Student: The target is a YPDG domain-containing protein from Corynebacterium, possibly just one domain of it. Its sequence is: AAQNDEFEPEYGDGNGKPGEDVTVPAPTFKDKDGKETKAPEGTKFTPGEGAPEGVKVDKTTGEITVPVPEGAKPGDKITVPVDVTYPDGTKDTVDVTVTV

The starting binder is a nanobody, numbered sequentially along the chain: EVQLVESGGGLVQPGRSLTLSCAASGFTFDDQLMGWYRQAPGKQRELVAAIVGVYPFYADSVKGRFTISRDNAKNSIYLQMNSLRPEDTALYYCAAIDFDIPRGKEYWGQGTQVTVSS

Modelled complex:
Amino acid sequence: AAQNDEFEPEYGDGNGKPGEDVTVPAPTFKDKDGKETKAPEGTKFTPGEGAPEGVKVDKTTGEITVPVPEGAKPGDKITVPVDVTYPDGTKDTVDVTVTV
Amino acid sequence: EVQLVESGGGLVQPGRSLTLSCAASGFTFDDQLMGWYRQAPGKQRELVAAIVGVYPFYADSVKGRFTISRDNAKNSIYLQMNSLRPEDTALYYCAAIDFDIPRGKEYWGQGTQVTVSS
């Protein structure tokens, strides 16, 4: 079976203040049964389509750094799409939310 | 400019072996995904084997028969194909994904034909 069907990445939400860089920890993975598992060795992480300017994703760990604009207002949400590419070449896309 | 050039295809008898090579140029791929895909006439392209760093992955249909390897000094990957069967007949493509480019950038070779027949 395709690895993007066997694994489900999960990120927590981020919170931060205007002008601050927010770190969202590396994702956890679940298998098809919902049990915690490890990503296959060699899994890669990239910003997905539409990711905000300045977002960085560690290609090996999946840790995200999100710059919050200085003009952001309390309650604003920043959505960061992240692509997770497995060793078999299949991909999951996960949206991560940072709340100001 | 990234280029992938396959070689080593040919006509072989069932049960024999063949080694495919893919030379990459343009930059080094040592932490990128590289792999082999194949497409038989009338079928969709399918993954055969891939390697990320030192971690290989194999399609179930070739597990135990095919071995992917990488030579970073030559910027090349290889596919050792043992115990070849008629159903392995296909155009074999080398592919790479560059994860240092946002969303990843896929590169494909032109393909090398493998025909397994008496």

Where does it sit?

Tutor: On a surface made mostly of strands and loops, around target residues 41 to 59 and 83 to 91. All structures here, and every gain, loss or lack of change, are computed rather than measured.

Student: What happens if the nanobody changes leucine 33 to tryptophan and glycine 104 to alanine?

Tutor: The predicted effect is positive, and this variant becomes the current lead. In CDR1, Leu33 rests against target Pro87. The larger Trp33 keeps that contact, hydrogen-bonds to the proline's backbone and reaches target Gly89. Position 104, in CDR3, only grazes target Thr46 either way, and the pair alone cannot assign credit.

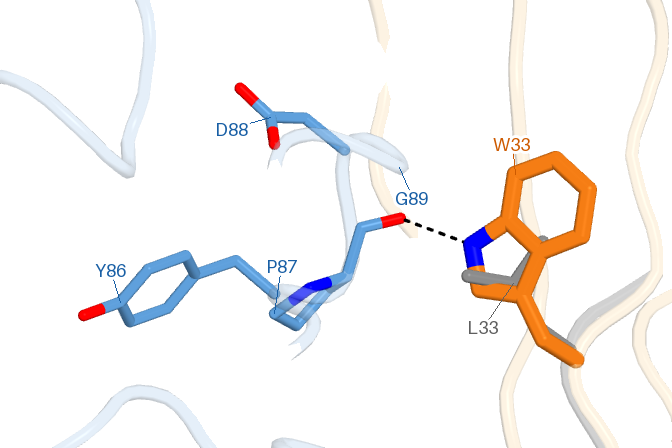
Leucine 33 to tryptophan, with the old side chain gray, the new one orange and target Tyr86 through Gly89 blue. Dashes in these pictures mark polar contacts in a single prediction; the description keeps to bonds found in a majority of the models.

Student: And valine 52 to histidine with alanine 104 to serine?

Tutor: That is predicted to destabilize the complex greatly. Val52, in CDR2, lies against target Gly42, and Ala104 skims target Thr46. Histidine may fit poorly, but the variant has no reliable placement to inspect.

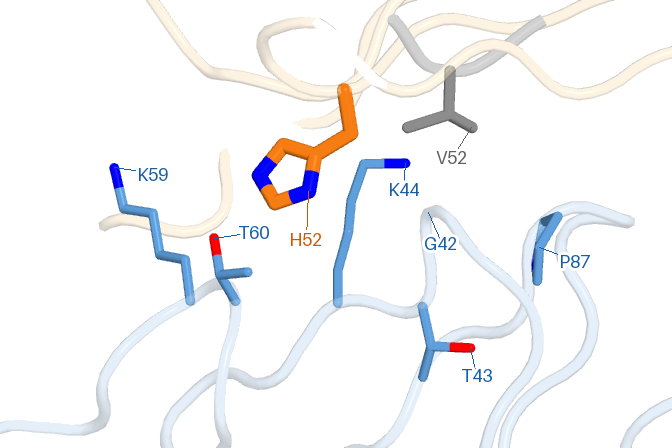
Valine 52 to histidine, near target Gly42, Lys44 and Pro87.

Student: What about isoleucine 101 to lysine?

Tutor: It is predicted to stabilize the complex, so Lys101 joins the current lead. Neither side chain at this CDR3 position touches the target consistently. Elsewhere, Trp33 gains contact with target Asp88, while binder Asp31 loses a backbone hydrogen bond with target Lys44. These shifts don't clearly explain the gain.

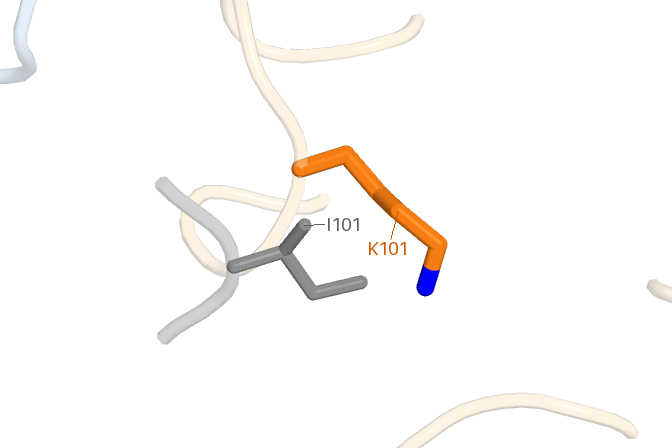
Isoleucine 101 to lysine, with no target residue close enough to show.

Student: Tyrosine 55 to asparagine and isoleucine 97 to threonine?

Tutor: The predicted effect is strongly negative. In CDR2, Asn55 retains tyrosine's hydrogen bond and packing with target Glu41 but loses target Gly42. In CDR3, Thr97 gives up isoleucine's light touch on target Thr85 and Gly89. Both smaller side chains may leave surface uncovered.

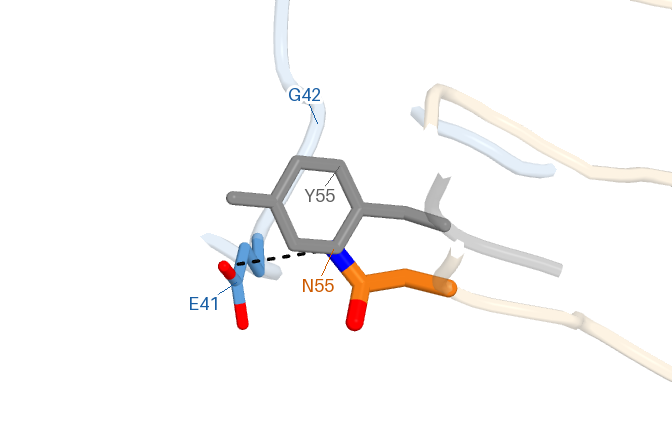
Tyrosine 55 to asparagine, beside target Glu41 and Gly42.

Student: How about phenylalanine 57 to tryptophan with phenylalanine 99 to asparagine?

Tutor: A large destabilization is predicted, with no dependable binding arrangement. In the current lead, Phe57 of CDR2 meets target Gln3, Pro87 and Asp88, while Phe99 of CDR3 covers target Lys44, Thr46 and Thr85. Removing a ring from those strands could be costly, as could extra bulk at 57.

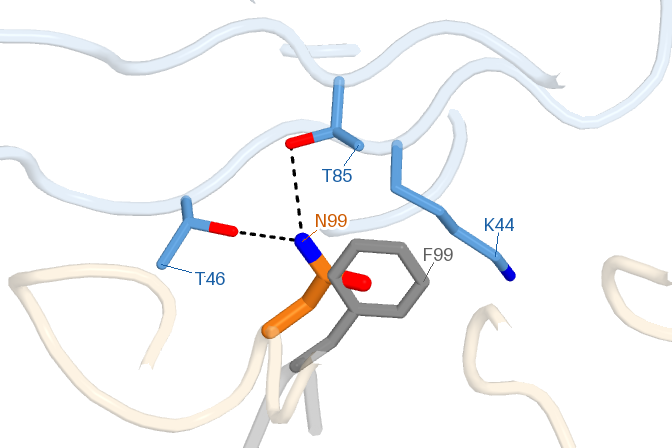
Phenylalanine 99 to asparagine, with target Lys44, Thr46 and Thr85.

Student: Phenylalanine 57 to histidine and proline 102 to phenylalanine?

Tutor: The predicted effect is positive, and both enter the current lead. His57 keeps only the contact with target Asp88. In CDR3, Pro102 has no steady partner, whereas Phe102 settles against target Pro47 and Ala51, nonpolar residues that suit an aromatic ring. Neighboring binder Arg103 gains a hydrogen bond to that proline's backbone, though it also comes near the like-charged target Lys91.

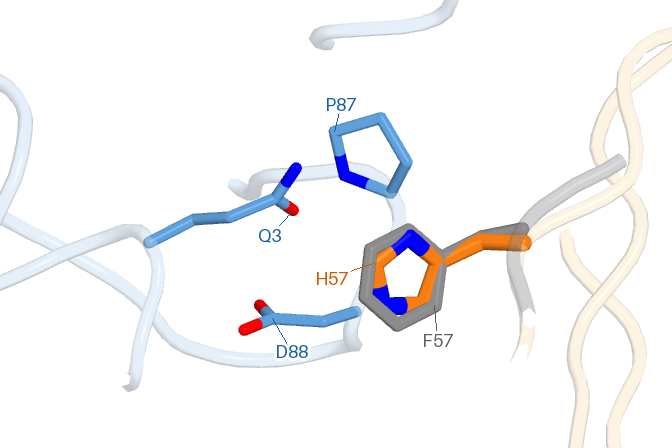
Phenylalanine 57 to histidine, with target Gln3, Pro87 and Asp88.

Student: What if we return tryptophan 33 to leucine?

Tutor: That is predicted to destabilize the complex. Leucine still touches target Pro87, but loses the backbone hydrogen bond and the reach to target Gly89. New contacts elsewhere, including a salt bridge from binder Asp31 to target Lys44, don't compensate. This substitution isolates tryptophan's contribution.

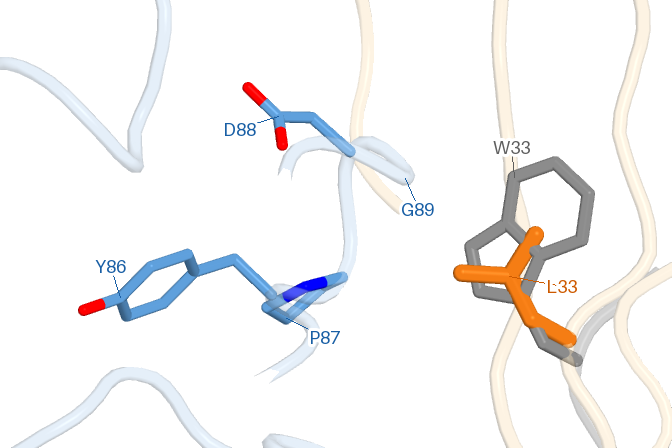
Tryptophan 33 to leucine, beside target Tyr86 through Gly89.

Student: Valine 52 to glutamine and arginine 103 to histidine?

Tutor: Their predicted effect is negative. Gln52 adds a hydrogen bond to the backbone of target Gly42 and contact with target Lys44. Arg103 lies along target Gly48 and Glu49, bonds to the Pro47 backbone and forms a salt bridge with target Asp83. His103 keeps all but the bridge and adds a bond to the Gly48 backbone. Extra hydrogen bonds evidently don't guarantee improvement.

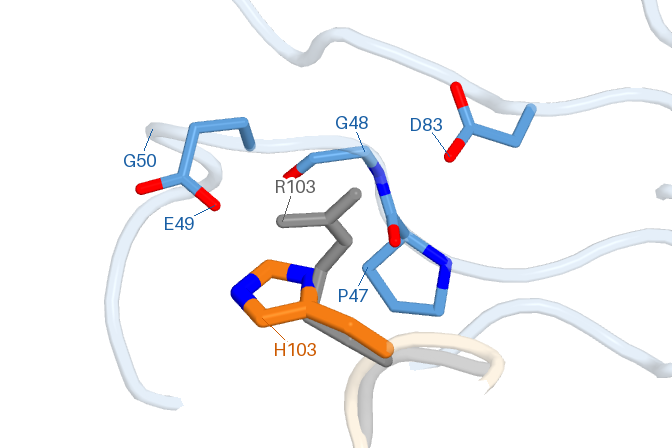
Arginine 103 to histidine, with target Pro47 through Gly50 and Asp83.

Student: And alanine 50 to methionine with arginine 103 to leucine?

Tutor: The pair is predicted to destabilize the complex severely, leaving its geometry uncertain. Binder Ala50, in CDR2, just brushes target Pro87, so methionine might crowd it. Leucine's side chain also cannot reproduce arginine's polar contacts. Either could be responsible.

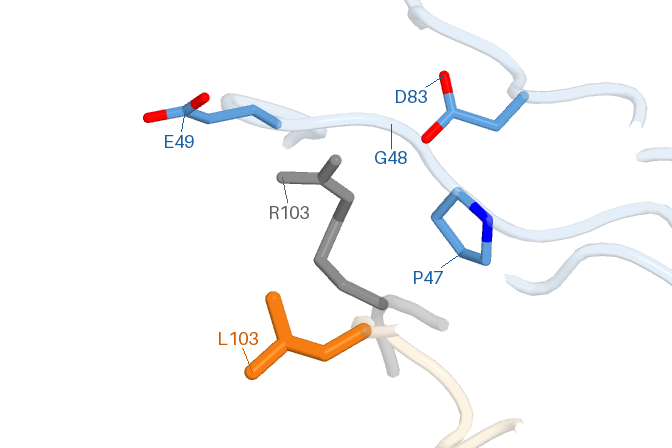
Arginine 103 to leucine, near target Pro47, Gly48, Glu49 and Asp83.

Student: Tyrosine 55 to leucine and arginine 103 to phenylalanine?

Tutor: The predicted effect is roughly neutral, so the current lead stays. Leu55 touches target Glu41 as tyrosine does. Phe103 loses the hydrogen bond and salt bridge, but spreads over target Pro47, Gly48 and Glu49 and removes the positive charge near target Lys91. Those changes may offset one another.

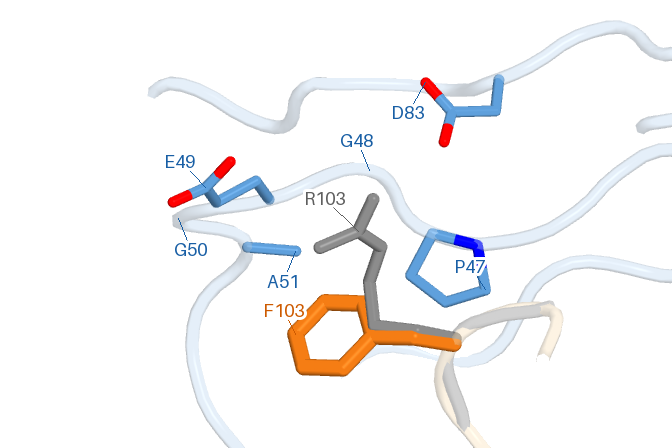
Arginine 103 to phenylalanine, with target Pro47 through Ala51 and Asp83.

Student: What about histidine 57 to aspartate with arginine 103 to histidine?

Tutor: Here the predicted effect is negative. Where His57 rests on target Asp88, Asp57 brings a like charge, which probably repels. His103 bonds to the backbone of target Pro47 and Gly48 but lacks arginine's packing and salt bridge.

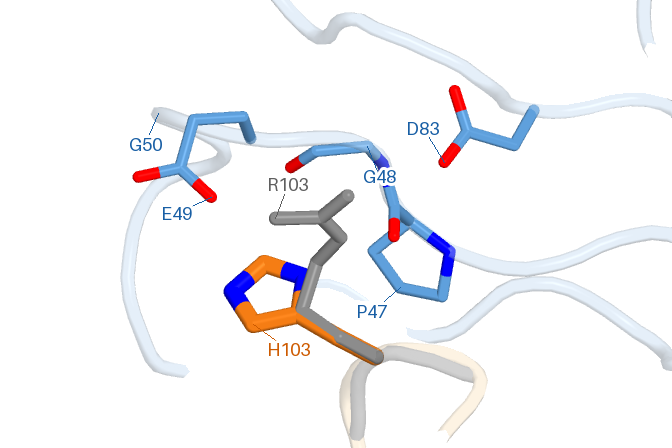
Arginine 103 to histidine, beside target Pro47 through Gly50 and Asp83.

Student: Phenylalanine 102 to leucine, alone?

Tutor: It is predicted to destabilize the complex. Leucine loses target Ala51 and scarcely reaches target Pro47. Being hydrophobic seems insufficient without the ring's reach.

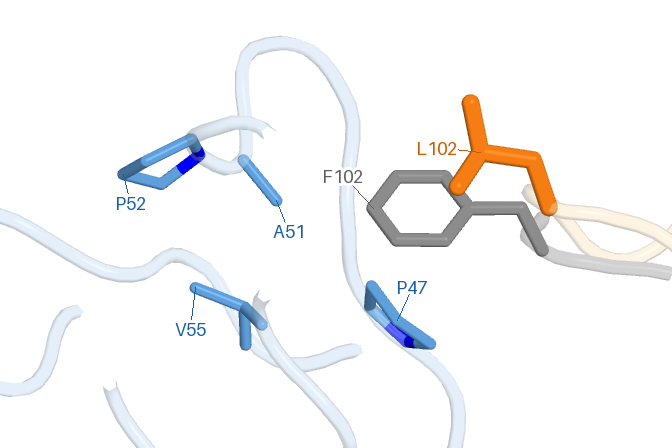
Phenylalanine 102 to leucine, with target Pro47, Ala51, Pro52 and Val55.

Student: Valine 52 to aspartate and tyrosine 55 to asparagine?

Tutor: The predicted effect is sharply negative. Asp52 trades packing against target Gly42 for a salt bridge with target Lys44, and Asn55 loses target Glu41. Binder Trp33, His57 and Arg103 each lose a contact too, suggesting a disturbance across the interface.

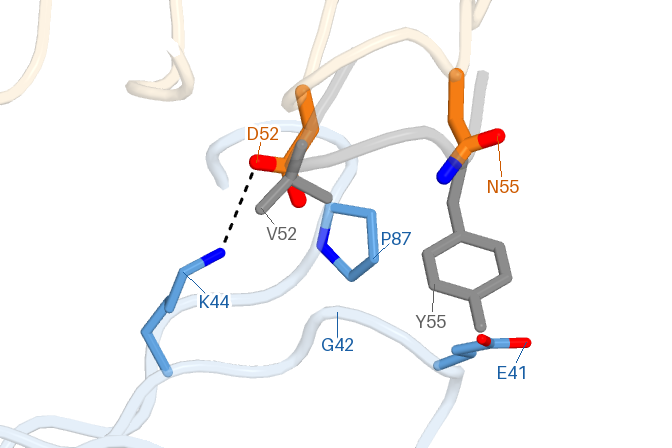
Valine 52 to aspartate and tyrosine 55 to asparagine, with target Glu41, Gly42, Lys44 and Pro87.

Student: How do tyrosine 55 to phenylalanine and phenylalanine 102 to isoleucine fare?

Tutor: They are predicted to destabilize the complex. Phe55 preserves contact with target Glu41, but Ile102 loses target Ala51 and only grazes target Thr46 and Pro47. That resembles leucine at 102, though the missing hydroxyl at 55 could also matter.

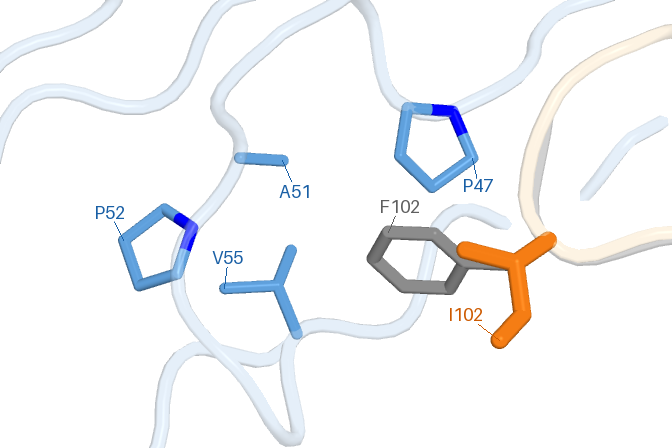
Phenylalanine 102 to isoleucine, near target Pro47, Ala51, Pro52 and Val55.

Student: Tryptophan 33 to asparagine?

Tutor: The predicted effect is strongly negative, and the nanobody cannot be placed with confidence. A small polar side chain presumably cannot replace the broad ring over target Pro87 and Gly89, even though it can donate hydrogen bonds.

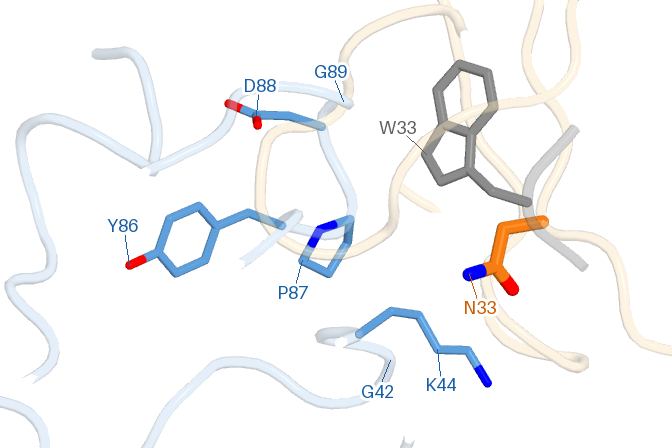
Tryptophan 33 to asparagine, overlaid on the earlier design's pose, with target Gly42, Lys44 and Tyr86 through Gly89.

Student: And tryptophan 33 to leucine together with phenylalanine 102 to proline?

Tutor: This double reversion is predicted to destabilize the complex greatly. Leu33 keeps only its packing against target Pro87, and Pro102 loses target Ala51 and hardly meets Pro47. Binder Arg103 also loses its hydrogen bond and switches its salt bridge from target Asp83 to Glu49. The drop exceeds that for Leu33 alone, supporting a role for Phe102.

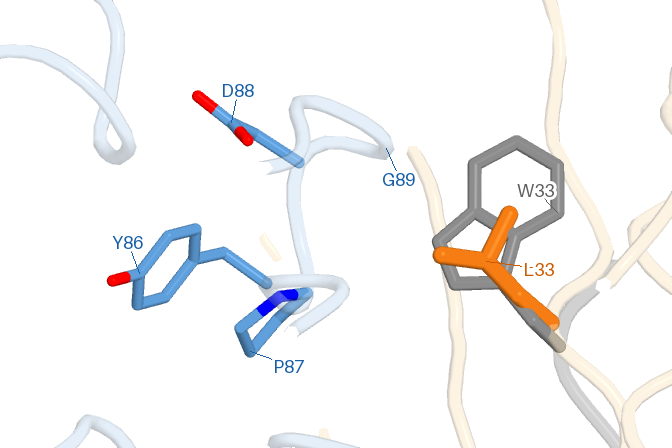
Tryptophan 33 to leucine, with target Tyr86 through Gly89.

Student: Valine 52 to glutamate and phenylalanine 102 to tyrosine?

Tutor: A large negative effect is predicted. Glu52 exchanges contact with target Gly42 for a salt bridge to target Lys44. Tyr102 keeps target Pro47 but shifts from Ala51 to target Val55, bonding to its backbone. Binder Tyr55 and Arg103 each lose a contact. Both variants with an acid at 52 fare badly, though neither isolates it.

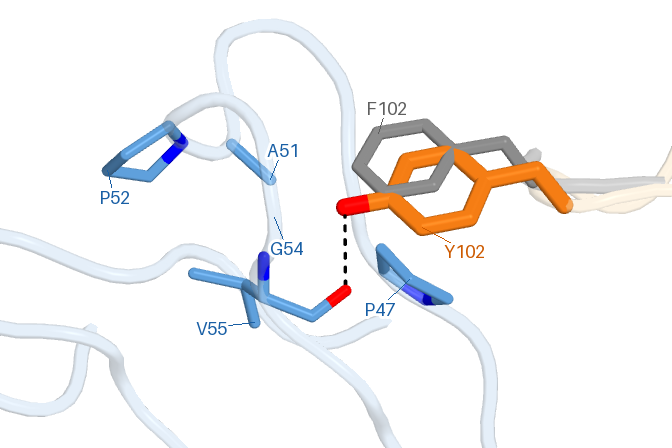
Phenylalanine 102 to tyrosine, near target Pro47, Ala51 and Val55.

Student: What about alanine 50 to leucine with tyrosine 55 to glycine?

Tutor: The predicted effect is negative. Leu50 extends alanine's faint contact from target Pro87 to Asp88 and Gly89, while Gly55 has no side chain to meet target Glu41. Trp33 loses its hydrogen bond and shifts toward target Lys44 and Thr85, perhaps nudged by the leucine.

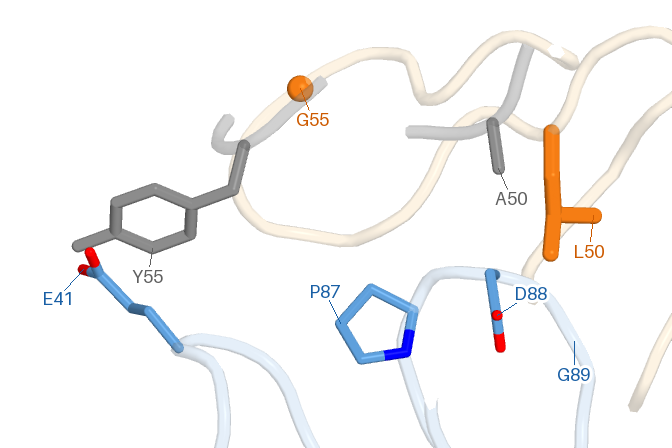
Alanine 50 to leucine and tyrosine 55 to glycine, with target Glu41 and Pro87 through Gly89.

Student: Arginine 103 to asparagine?

Tutor: It is predicted to destabilize the complex. Asn103 bonds to the backbone of target Pro47 and Gly48, but loses the packing along target Gly48 and Glu49 and the bridge to Asp83. Since the Phe103 variant holds level without that bridge, covering the loop may matter more than charge.

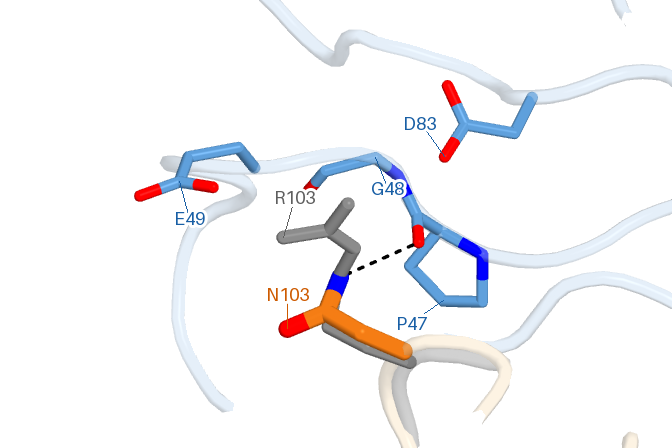
Arginine 103 to asparagine, with target Pro47, Gly48, Glu49 and Asp83.

Student: Which design is best overall?

Tutor: The one carrying Trp33, His57, Lys101, Phe102 and Ala104. It is predicted to be far better than the start, with a confidently modelled interface: EVQLVESGGGLVQPGRSLTLSCAASGFTFDDQWMGWYRQAPGKQRELVAAIVGVYPHYADSVKGRFTISRDNAKNSIYLQMNSLRPEDTALYYCAAIDFDKFRAKEYWGQGTQVTVSS

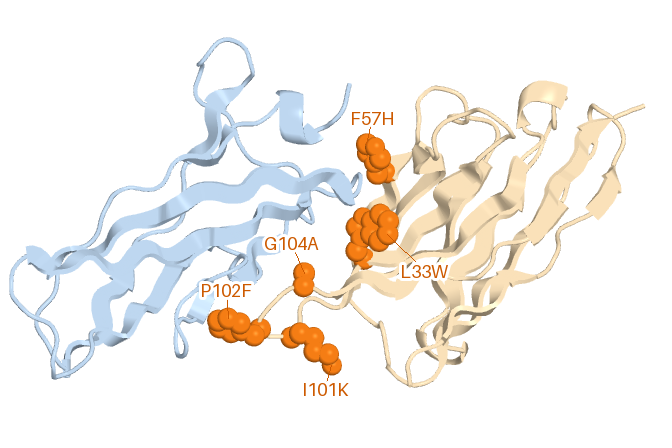
The final complex, with the target pale blue, the binder pale orange and side chains that differ from the start as orange spheres.

Student: So what does this target want from a binder?

Tutor: The predictions favor aromatic rings against two target prolines: Trp33 on Pro87, with a hydrogen bond to its backbone, and Phe102 on Pro47 and nearby Ala51. At 103 they favor a long or broad side chain covering target Gly48 and Glu49, such as arginine or perhaps phenylalanine.

With less direct support, they favor Phe99 across the target's strands, compact Val52 against target Gly42, and enough bulk at 55 to reach target Glu41. Binder His57 and framework Leu47 rest on target Asp88, and Lys101 helps for no evident structural reason.

They disfavor smaller side chains at 33, 102 and 103. Judging only from paired substitutions, they also argue against acids at 52 or 57, extra bulk at 50 or 52, and short residues at 55.